# Substitutions in an antibody Fv against a Chitinophagaceae AhpC/TSA family protein

The antibody covered a surface made of a helix rich in basic side chains, a neighbouring loop and a short strand, on an AhpC/TSA family protein from Chitinophagaceae. All structures and binding effects described here were inferred by computation, and none was observed experimentally.

Target sequence, possibly a single domain: MRIPFVLLMLVSLFACDKYKERISSVELITSDLKKDSLFKGLVKLTFNSIPESMLQDSLAFLVLPVQAICPSCREKTVDSIVKYQHHLPDKHFIIISANGGRKLINSFFKEEHKRLPVIEGKLFLDSTNMAHRYELYEDKPTMYYTYRGKAYKKVSSMPATVRKDLHQFFSGNSDLQ

Starting Fv: VH: QVQLVQSGAEVKKPGSSVKVSCKASGGSISRYEVSWVRQAPGQGLEWMGWIITIQRQINYAQKFQGRVIITADESSNTAYMELNSLKSEDTAVYYCAKARVYFGDDEEDDDDDAFDIWGQGTMVTVSS VL: DIVLTQTPLSLPVSLGDQASISCRSSQSLLHPSGDTYLHWYLQKPGQSPKLLIYKVSNRYSGVPDRFSGSGSGTDFTLKISRVEAEDLGVYFCSQDYDDFQYTFGAGTKLELK

A model of the two together, with the target as the first chain:
Amino acid sequence: MRIPFVLLMLVSLFACDKYKERISSVELITSDLKKDSLFKGLVKLTFNSIPESMLQDSLAFLVLPVQAICPSCREKTVDSIVKYQHHLPDKHFIIISANGGRKLINSFFKEEHKRLPVIEGKLFLDSTNMAHRYELYEDKPTMYYTYRGKAYKKVSSMPATVRKDLHQFFSGNSDLQ
Amino acid sequence: QVQLVQSGAEVKKPGSSVKVSCKASGGSISRYEVSWVRQAPGQGLEWMGWIITIQRQINYAQKFQGRVIITADESSNTAYMELNSLKSEDTAVYYCAKARVYFGDDEEDDDDDAFDIWGQGTMVTVSS
Amino acid sequence: DIVLTQTPLSLPVSLGDQASISCRSSQSLLHPSGDTYLHWYLQKPGQSPKLLIYKVSNRYSGVPDRFSGSGSGTDFTLKISRVEAEDLGVYFCSQDYDDFQYTFGAGTKLELK
């Protein structure tokens, strides 16, 4: 059943500020406590695989919750992980999260007619969904850019931006413009 | 063609530790879920934990948390289970078993999480 | 933990009989992935367990077609249409629905009358 045009207009007026928020996928993290806690959570989910000497560098993290509410964002993210599995930038890491274990993660790649890749030391499975408990995502695939042990930029994927967000993540161009 | 060959039987005293090995051939131990399962004489099967080395994940059954250590050494293609603070009730045959973890371009079948290959078992006897 | 209850615990048979073994789970084993994570193993005397049936009804490679698995949700059955001497031993159901706590049924001993 289609929503009547008048109802759509009223929702548009109230949602104007929300529409602007949904178009902007980028959030600069300003709280020092949040910068530290987010970075700590990200590193925990890589199971101490990041060398100590690298933790002070510019790093990037892709958090893919397979139960995300944006199916097209999830689909494009899965496609990109598989497509770039052999060419992931050196200081970029992927965390795939599910509340339901490894079987659920595998099923979402299989549903897209893909196979979960192995990217040694760079792709990690969060099969207990600790990423949600660490507040690393709300409901969408999310990317973090970190520098000197602090998460300074968060990119929450949206249908309108996900292709650009993934391109920036997988191309290795994590610097500010 | 995958085979799991375990170390020989052991007799241990209460309070000591045992470390059982499980060597894989015909495949890479690091790409499988390797579980440890024990069976006390005349009893059923009891899962102890698993390791998935390539994902750097280890999980222990709650009953054995704090007493069991599961490791793997990719260079020797061998998994290990160490059980500490042994008691007489730990007398059992200890099995390693593998499941095929579904991963991208290296795996064709999706029999993951079912134990399709088992080691021959290692009898551990705990007596004073 | 997910408890698997097998019945019967002992099943005396004559060769050529049909045998049926029940496994009941304390919760549904139908995973959000669409698969049901219930498996069957046979342990012959003095041997390691061997996989028979995975994910309810799929026969593992080399398993004779006289073995069949069925069920859904919480109730599962392993059937042997015509018992042969090589089928004697202890049958276990297992679940790995819970990645963090795999469990086995207590076993059903299939033995000659």

Numbering ran sequentially along each chain. The target helix carried Arg102, Lys103, Asn106 and Lys110, the loop included Arg115 to Glu120, and the strand held Leu125. Each mutant was made from and compared with the template, meaning the best design so far.

## 1. CDR-H2 and CDR-L3

The mutant with heavy-chain Ile54Tyr and light-chain Asp96Tyr and Asp99Tyr was predicted to bind worse. Heavy-chain Tyr54 still lay against target Val118, but light-chain Tyr96 lost its hold on target Lys103. Light-chain Tyr99 gave up salt bridges to target Arg102 and Lys103 and met Phe47, Ser127 and Thr128 in an altered pose. Removing two acids beside a basic helix may have been costly.

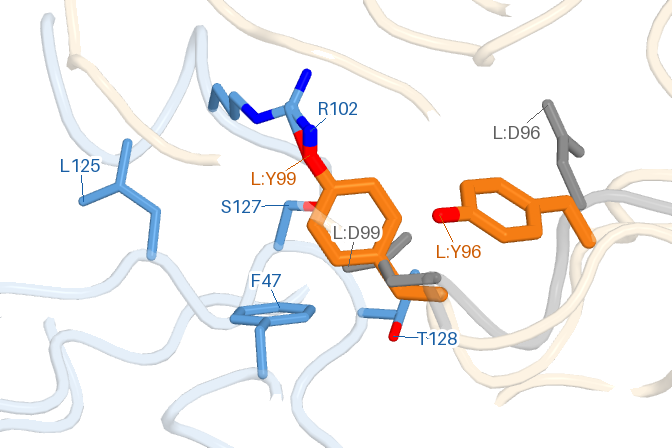
Light-chain Asp99Tyr and Asp96Tyr with target Phe47, Arg102 and Ser127, the old binder overlaid on the new pose (old side chains gray, new orange, target blue). Here and below, any dashes link polar atoms that lie close in one sampled model; the text goes by what most predictions agree on, which may be fewer bonds.

## 2. CDR-H2 and CDR-H3

Heavy-chain Ile54Val with Gly104Tyr left predicted binding about the same. The shorter Val54 only grazed target Val118 and Glu120. Heavy-chain Tyr104 rested against target Arg115, whereas the glycine had made a backbone hydrogen bond with target Leu116. Gains and losses may have cancelled.

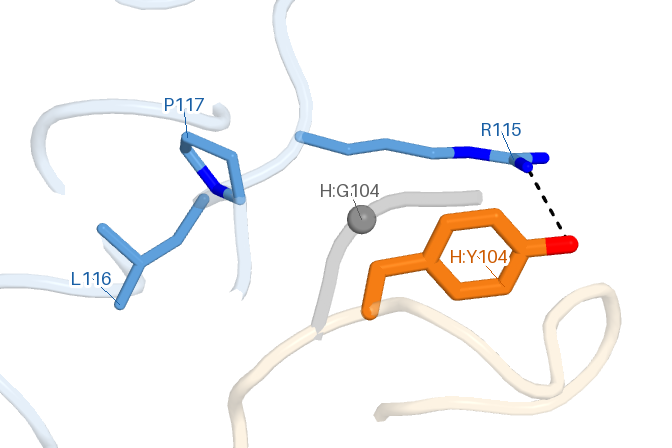
Heavy-chain Gly104Tyr with target Arg115, Leu116 and Pro117.

## 3. CDR-H3 and CDR-L3

Combining heavy-chain Glu107Trp with light-chain Asp99Ser gave a mutant predicted to bind better. The glutamate had hardly reached target Arg115. The tryptophan packed against target Arg102, Asn106, Leu116 and Leu125, a mixed surface suited to a broad ring, while its backbone hydrogen-bonded to Arg115 and Leu116. Light-chain Ser99 lost the salt bridges but hydrogen-bonded to target Lys103.

Nearby, heavy-chain Gly104 lost its backbone bond, Asp105 made one with target Val118, and Asp106 paired with target Arg115. Neither substitution was tested alone, and both entered the template.

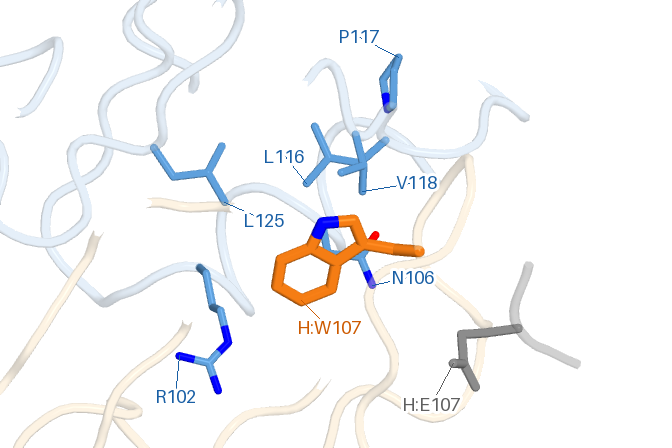
Heavy-chain Glu107Trp with target Arg102, Asn106, Leu116 and Leu125, the old binder overlaid on the new pose.

## 4. CDR-H3

Heavy-chain Asp106Val was predicted to bind about as well as the template. Valine kept the packing against target Arg115 without the salt bridge, suggesting that this charge pair contributed little overall.

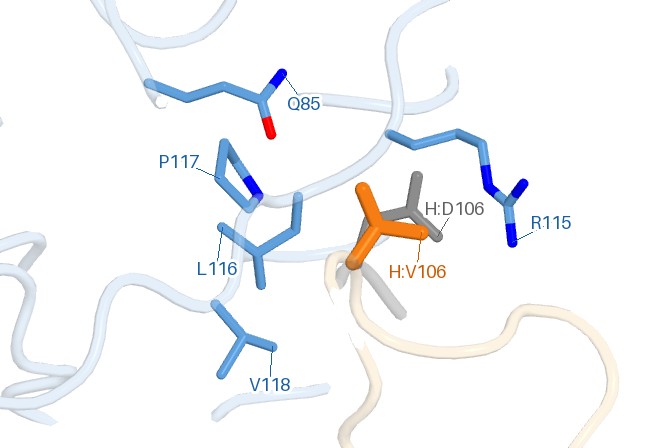
Heavy-chain Asp106Val with target Arg115 and Pro117.

## 5. CDR-H3, CDR-L1 and CDR-L3

With heavy-chain Asp111Glu and light-chain Ser33Gln and Tyr102Trp, the Fv was predicted to bind far worse. Heavy-chain Glu111 kept the charge but lost the hydrogen bond to target Asn106, perhaps because it was too long. Light-chain Gln33 packed against target Ser107, while light-chain Trp102 lost a faint contact with target Arg102. Heavy-chain Trp107 also let go of target Arg115 and Leu125.

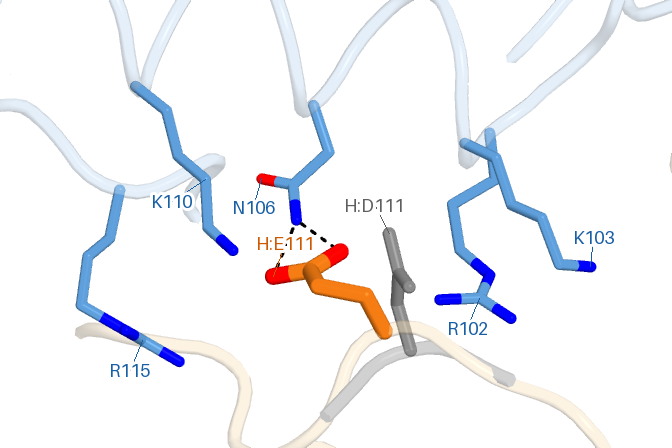
Heavy-chain Asp111Glu with target Arg102, Lys103 and Asn106.

## 6. CDR-H3

Heavy-chain Asp106Asn, Asp111Ser and Asp112Asn together were predicted to bind worse. Asn106 in this loop only brushed target Arg115, Ser111 lost the hydrogen bond to target Asn106, and Asn112 lost a marginal contact with target Lys103. Since mutant 4 had tolerated an uncharged position 106, the other substitutions or the combined loss of three acids were likelier causes.

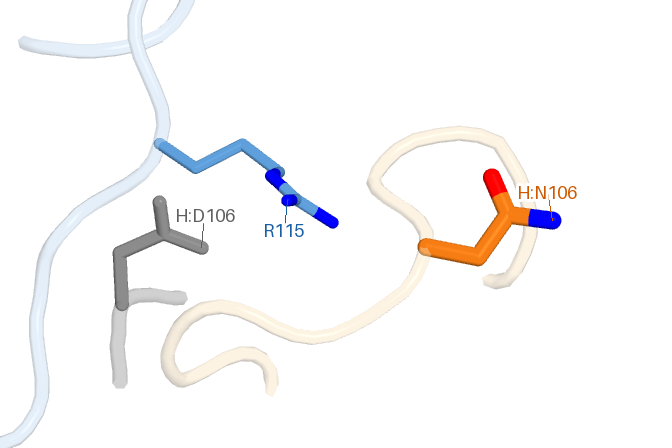
Heavy-chain Asp106Asn with target Arg115, the old binder overlaid on the new pose.

## 7. CDR-H1, CDR-L1 and CDR-L3

The mutant carrying heavy-chain Arg31Asn and light-chain His31Asp and Phe100Glu was predicted to bind worse. Heavy-chain position 31 had no lasting contact in either form. Light-chain Asp31 traded packing on target Lys103 and Leu104 for contact with Ser107 and a salt bridge to Lys110. Light-chain Glu100 hydrogen-bonded to target Ser127 but left Thr128. The new polar contacts apparently did not offset the losses, which included the backbone bond to target Val118.

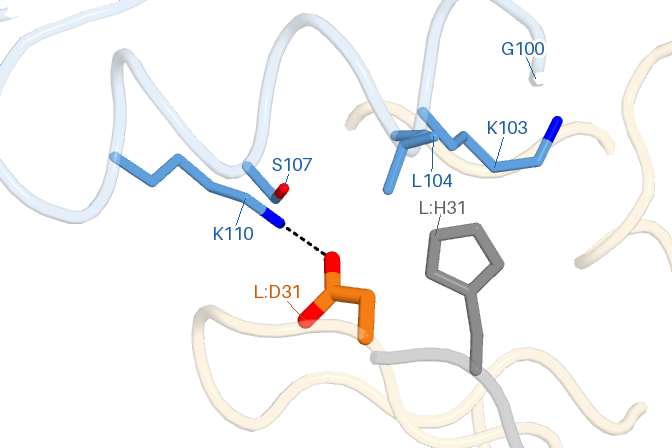
Light-chain His31Asp with target Lys103, Leu104, Ser107 and Lys110.

## 8. CDR-H3

Predicted binding was essentially unchanged by heavy-chain Asp105Met and Asp106Val. Met105 preserved the bond to target Val118, which ran between backbones and needed no acidic side chain. Heavy-chain Val106 again lacked the salt bridge and leaned on target Arg115 and Pro117.

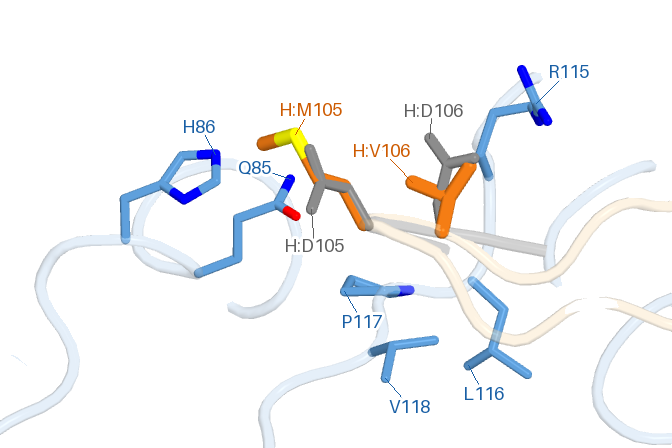
Heavy-chain Asp105Met and Asp106Val with target Arg115, Pro117 and Val118.

## 9. CDR-H3

Heavy-chain Gly104Phe alone was predicted to bind far worse. The glycine had only skimmed target Val118, and the mutant could not be placed reliably, so no new contacts could explain the result. Tyrosine had been tolerated here in mutant 2, so the loop as rearranged in mutant 3 may have depended more on glycine's small size or flexibility.

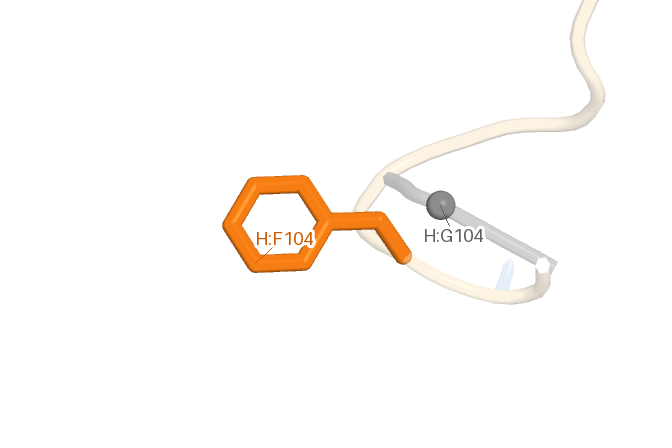
Heavy-chain Gly104Phe, with no target residue close enough to draw.

## 10. CDR-H2

The heavy-chain Gln55Leu mutant was predicted to bind far better and became the template. Glutamine had lightly touched target Phe47, Val118, Leu123 and Leu125, and leucine was similarly loose against Val118, Phe124 and Leu125. A nonpolar side chain plausibly suited these hydrophobic neighbours, and heavy-chain Arg56 gained a salt bridge to target Glu120. These modest changes did not fully explain so large an effect.

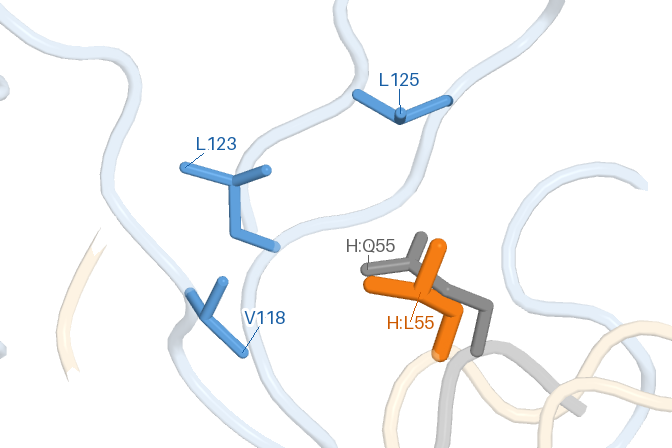
Heavy-chain Gln55Leu with target Val118, Leu123 and Leu125.

## 11. CDR-H3 and CDR-L3

Pairing heavy-chain Asp109Thr with light-chain Ser99Val produced a mutant predicted to bind far worse. Heavy-chain Thr109 lost both a salt bridge to target Arg115 and a backbone hydrogen bond to target Lys110. Light-chain Val99, with no hydroxyl to offer target Lys103, met target Phe47 in a different pose. Two polar anchors had gone at once, and their effects could not be separated.

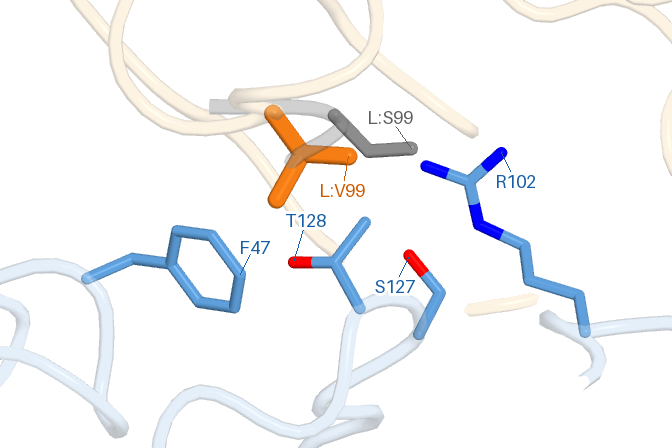
Light-chain Ser99Val with target Phe47 and Arg102, the old binder overlaid on the new pose.

## 12. CDR-H2, CDR-L1 and CDR-L3

Heavy-chain Ile54Val with light-chain Ser33Asn and Phe100Met was predicted to bind better. Heavy-chain Val54 retained packing on target Val118 and Glu120, and heavy-chain Arg56 added packing on that glutamate. Light-chain Asn33 stayed at the fringe of target Lys103 and Ser107, while Met100 touched target Ser127 and Thr128 less than phenylalanine had. The contacts offered no clear cause, and all three substitutions were carried forward.

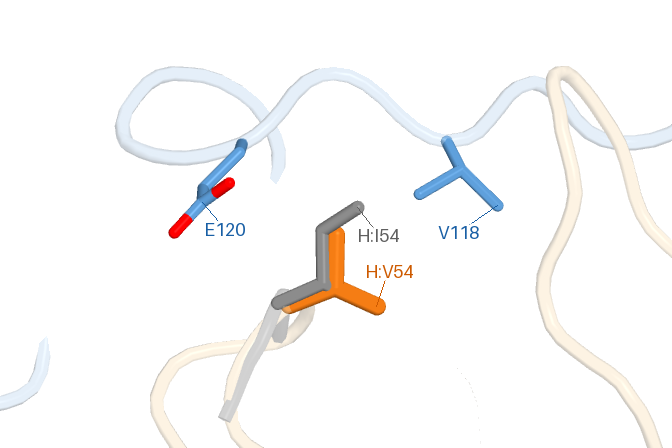
Heavy-chain Ile54Val with target Val118 and Glu120.

## 13. CDR-H3 and CDR-L1

The combination of heavy-chain Gly104Asp and Asp113Gly with light-chain His31Asp was predicted to bind far worse. Heavy-chain Asp104 found no stable partner, and Gly113 forfeited salt bridges to target Arg102 and Lys103. Light-chain Asp31 again lost histidine's packing on target Lys103 and Leu104. Net charge became more negative, suggesting that acids helped against this basic surface only when well placed.

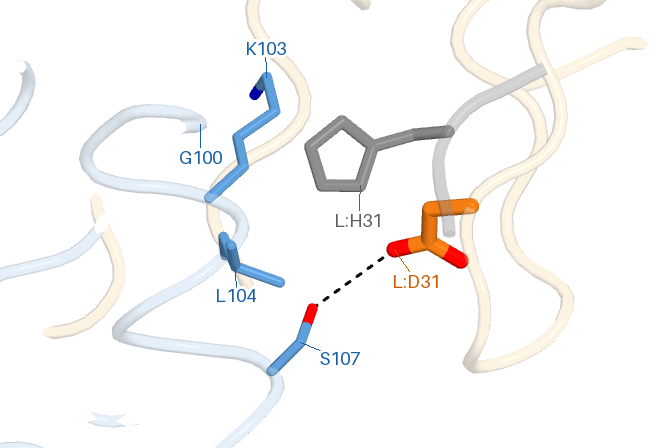
Light-chain His31Asp with target Lys103, Leu104 and Ser107.

## 14. CDR-H3

Heavy-chain Gly104Leu plus Asp109Thr was predicted to bind worse. Leu104 reached target Val118 no better than glycine had, and Thr109 once more lost the links to target Lys110 and Arg115. Heavy-chain Arg56 also dropped its hydrogen bond to target Ser49. Either substitution could have been responsible.

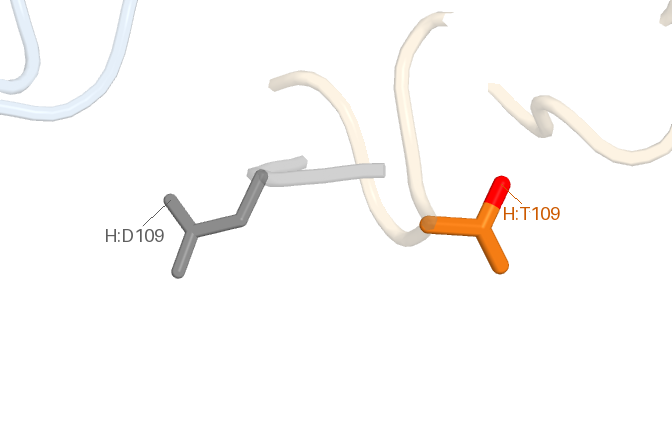
Heavy-chain Asp109Thr, the old binder overlaid on the new pose, with no target residue close enough to draw.

## 15. CDR-H3

On its own, heavy-chain Gly104Trp was predicted to bind worse. Despite its bulk, the tryptophan only grazed target Val118, as glycine had. Heavy-chain Leu55 gained packing on that valine, but Arg56 lost packing on target Glu120. Phenylalanine had fared worse still on an earlier template, so size alone did not seem to set the penalty.

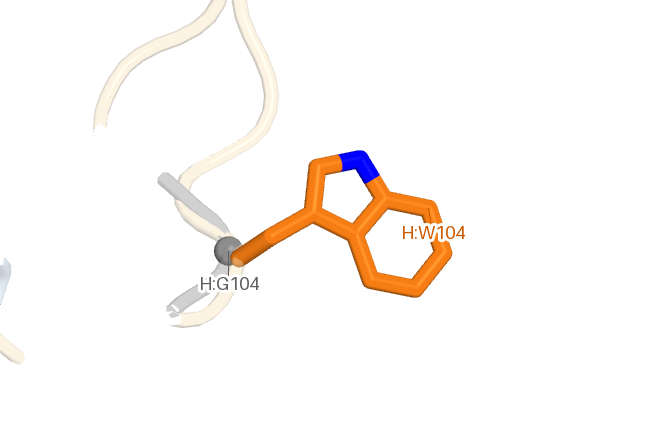
Heavy-chain Gly104Trp, with no target residue close enough to draw.

## 16. CDR-H3

Heavy-chain Asp106Ser made no appreciable difference to predicted binding. Like valine, serine stayed against target Arg115 without a salt bridge. The pair may have been dispensable because heavy-chain Asp109 also engaged that arginine.

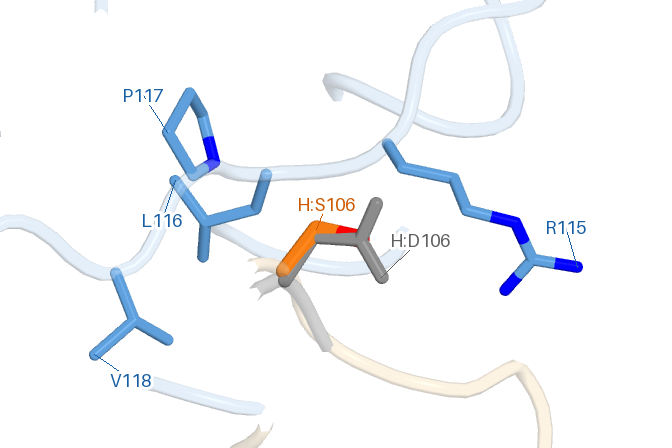
Heavy-chain Asp106Ser with target Arg115 and Pro117.

## 17. CDR-L1

With light-chain Asn33Arg and Tyr37Lys, the mutant was predicted to bind far worse. Arg33 reached beyond the asparagine's slight contacts to target Leu104 and Phe108 and formed a salt bridge with target Glu111. Light-chain Lys37, however, put a positive charge beside target Lys103, where tyrosine had packed. Light-chain His31 lost its packing on that lysine and Asp96 its backbone bond, consistent with repulsion disturbing the site.

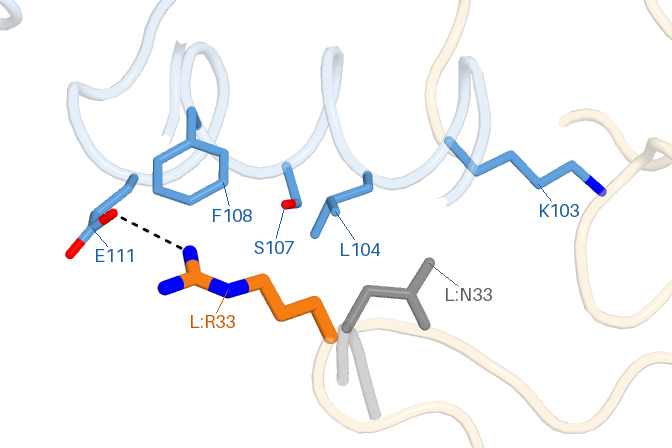
Light-chain Asn33Arg with target Leu104, Phe108 and Glu111.

## The final design and what the target favored

Mutant 12 was the best design, with a confidently modelled interface, and was predicted to bind far better than the starting Fv. It carried heavy-chain Ile54Val, Gln55Leu and Glu107Trp and light-chain Ser33Asn, Asp99Ser and Phe100Met.

Final Fv: VH: QVQLVQSGAEVKKPGSSVKVSCKASGGSISRYEVSWVRQAPGQGLEWMGWIITVLRQINYAQKFQGRVIITADESSNTAYMELNSLKSEDTAVYYCAKARVYFGDDWEDDDDDAFDIWGQGTMVTVSS VL: DIVLTQTPLSLPVSLGDQASISCRSSQSLLHPNGDTYLHWYLQKPGQSPKLLIYKVSNRYSGVPDRFSGSGSGTDFTLKISRVEAEDLGVYFCSQDYDSMQYTFGAGTKLELK

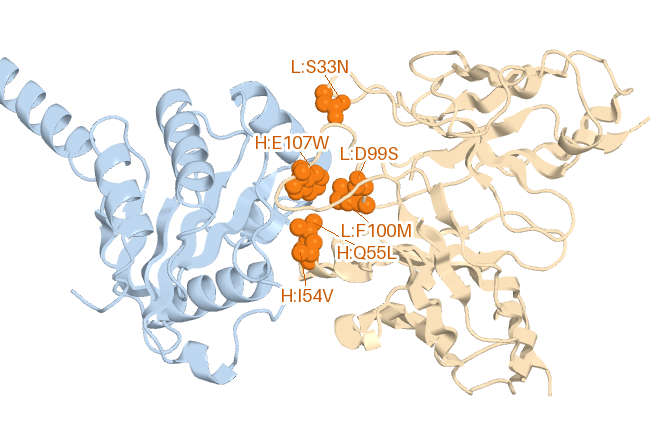
The final complex, with the target pale blue, the binder pale orange and side chains differing from the start as orange spheres.

The predictions favored nonpolar side chains near target Leu116, Val118 and Leu125. Leucine at heavy-chain 55 gave the only gain isolated to one substitution, with heavy-chain Arg56 beside it pairing with target Glu120. Tryptophan at heavy-chain 107 spanned the helix, loop and strand.

Toward the basic residues, the favored designs kept acids at heavy-chain 33, 109, 111 and 113 and light-chain 96. Target Lys103 was flanked by the rings of light-chain His31 and Tyr37 and hydrogen-bonded by the small, polar light-chain Ser99. Evidence for these positions came from contacts and combined substitutions, so their individual weights remained uncertain. Heavy-chain 105 and 106 tolerated uncharged side chains.

The predictions argued against replacing heavy-chain Gly104 once Trp107 was present, and against mutants that removed the acid at heavy-chain 109 or 113, put an acid at light-chain 31 or a hydrophobic side chain at light-chain 99, or brought positive charge next to target Lys103.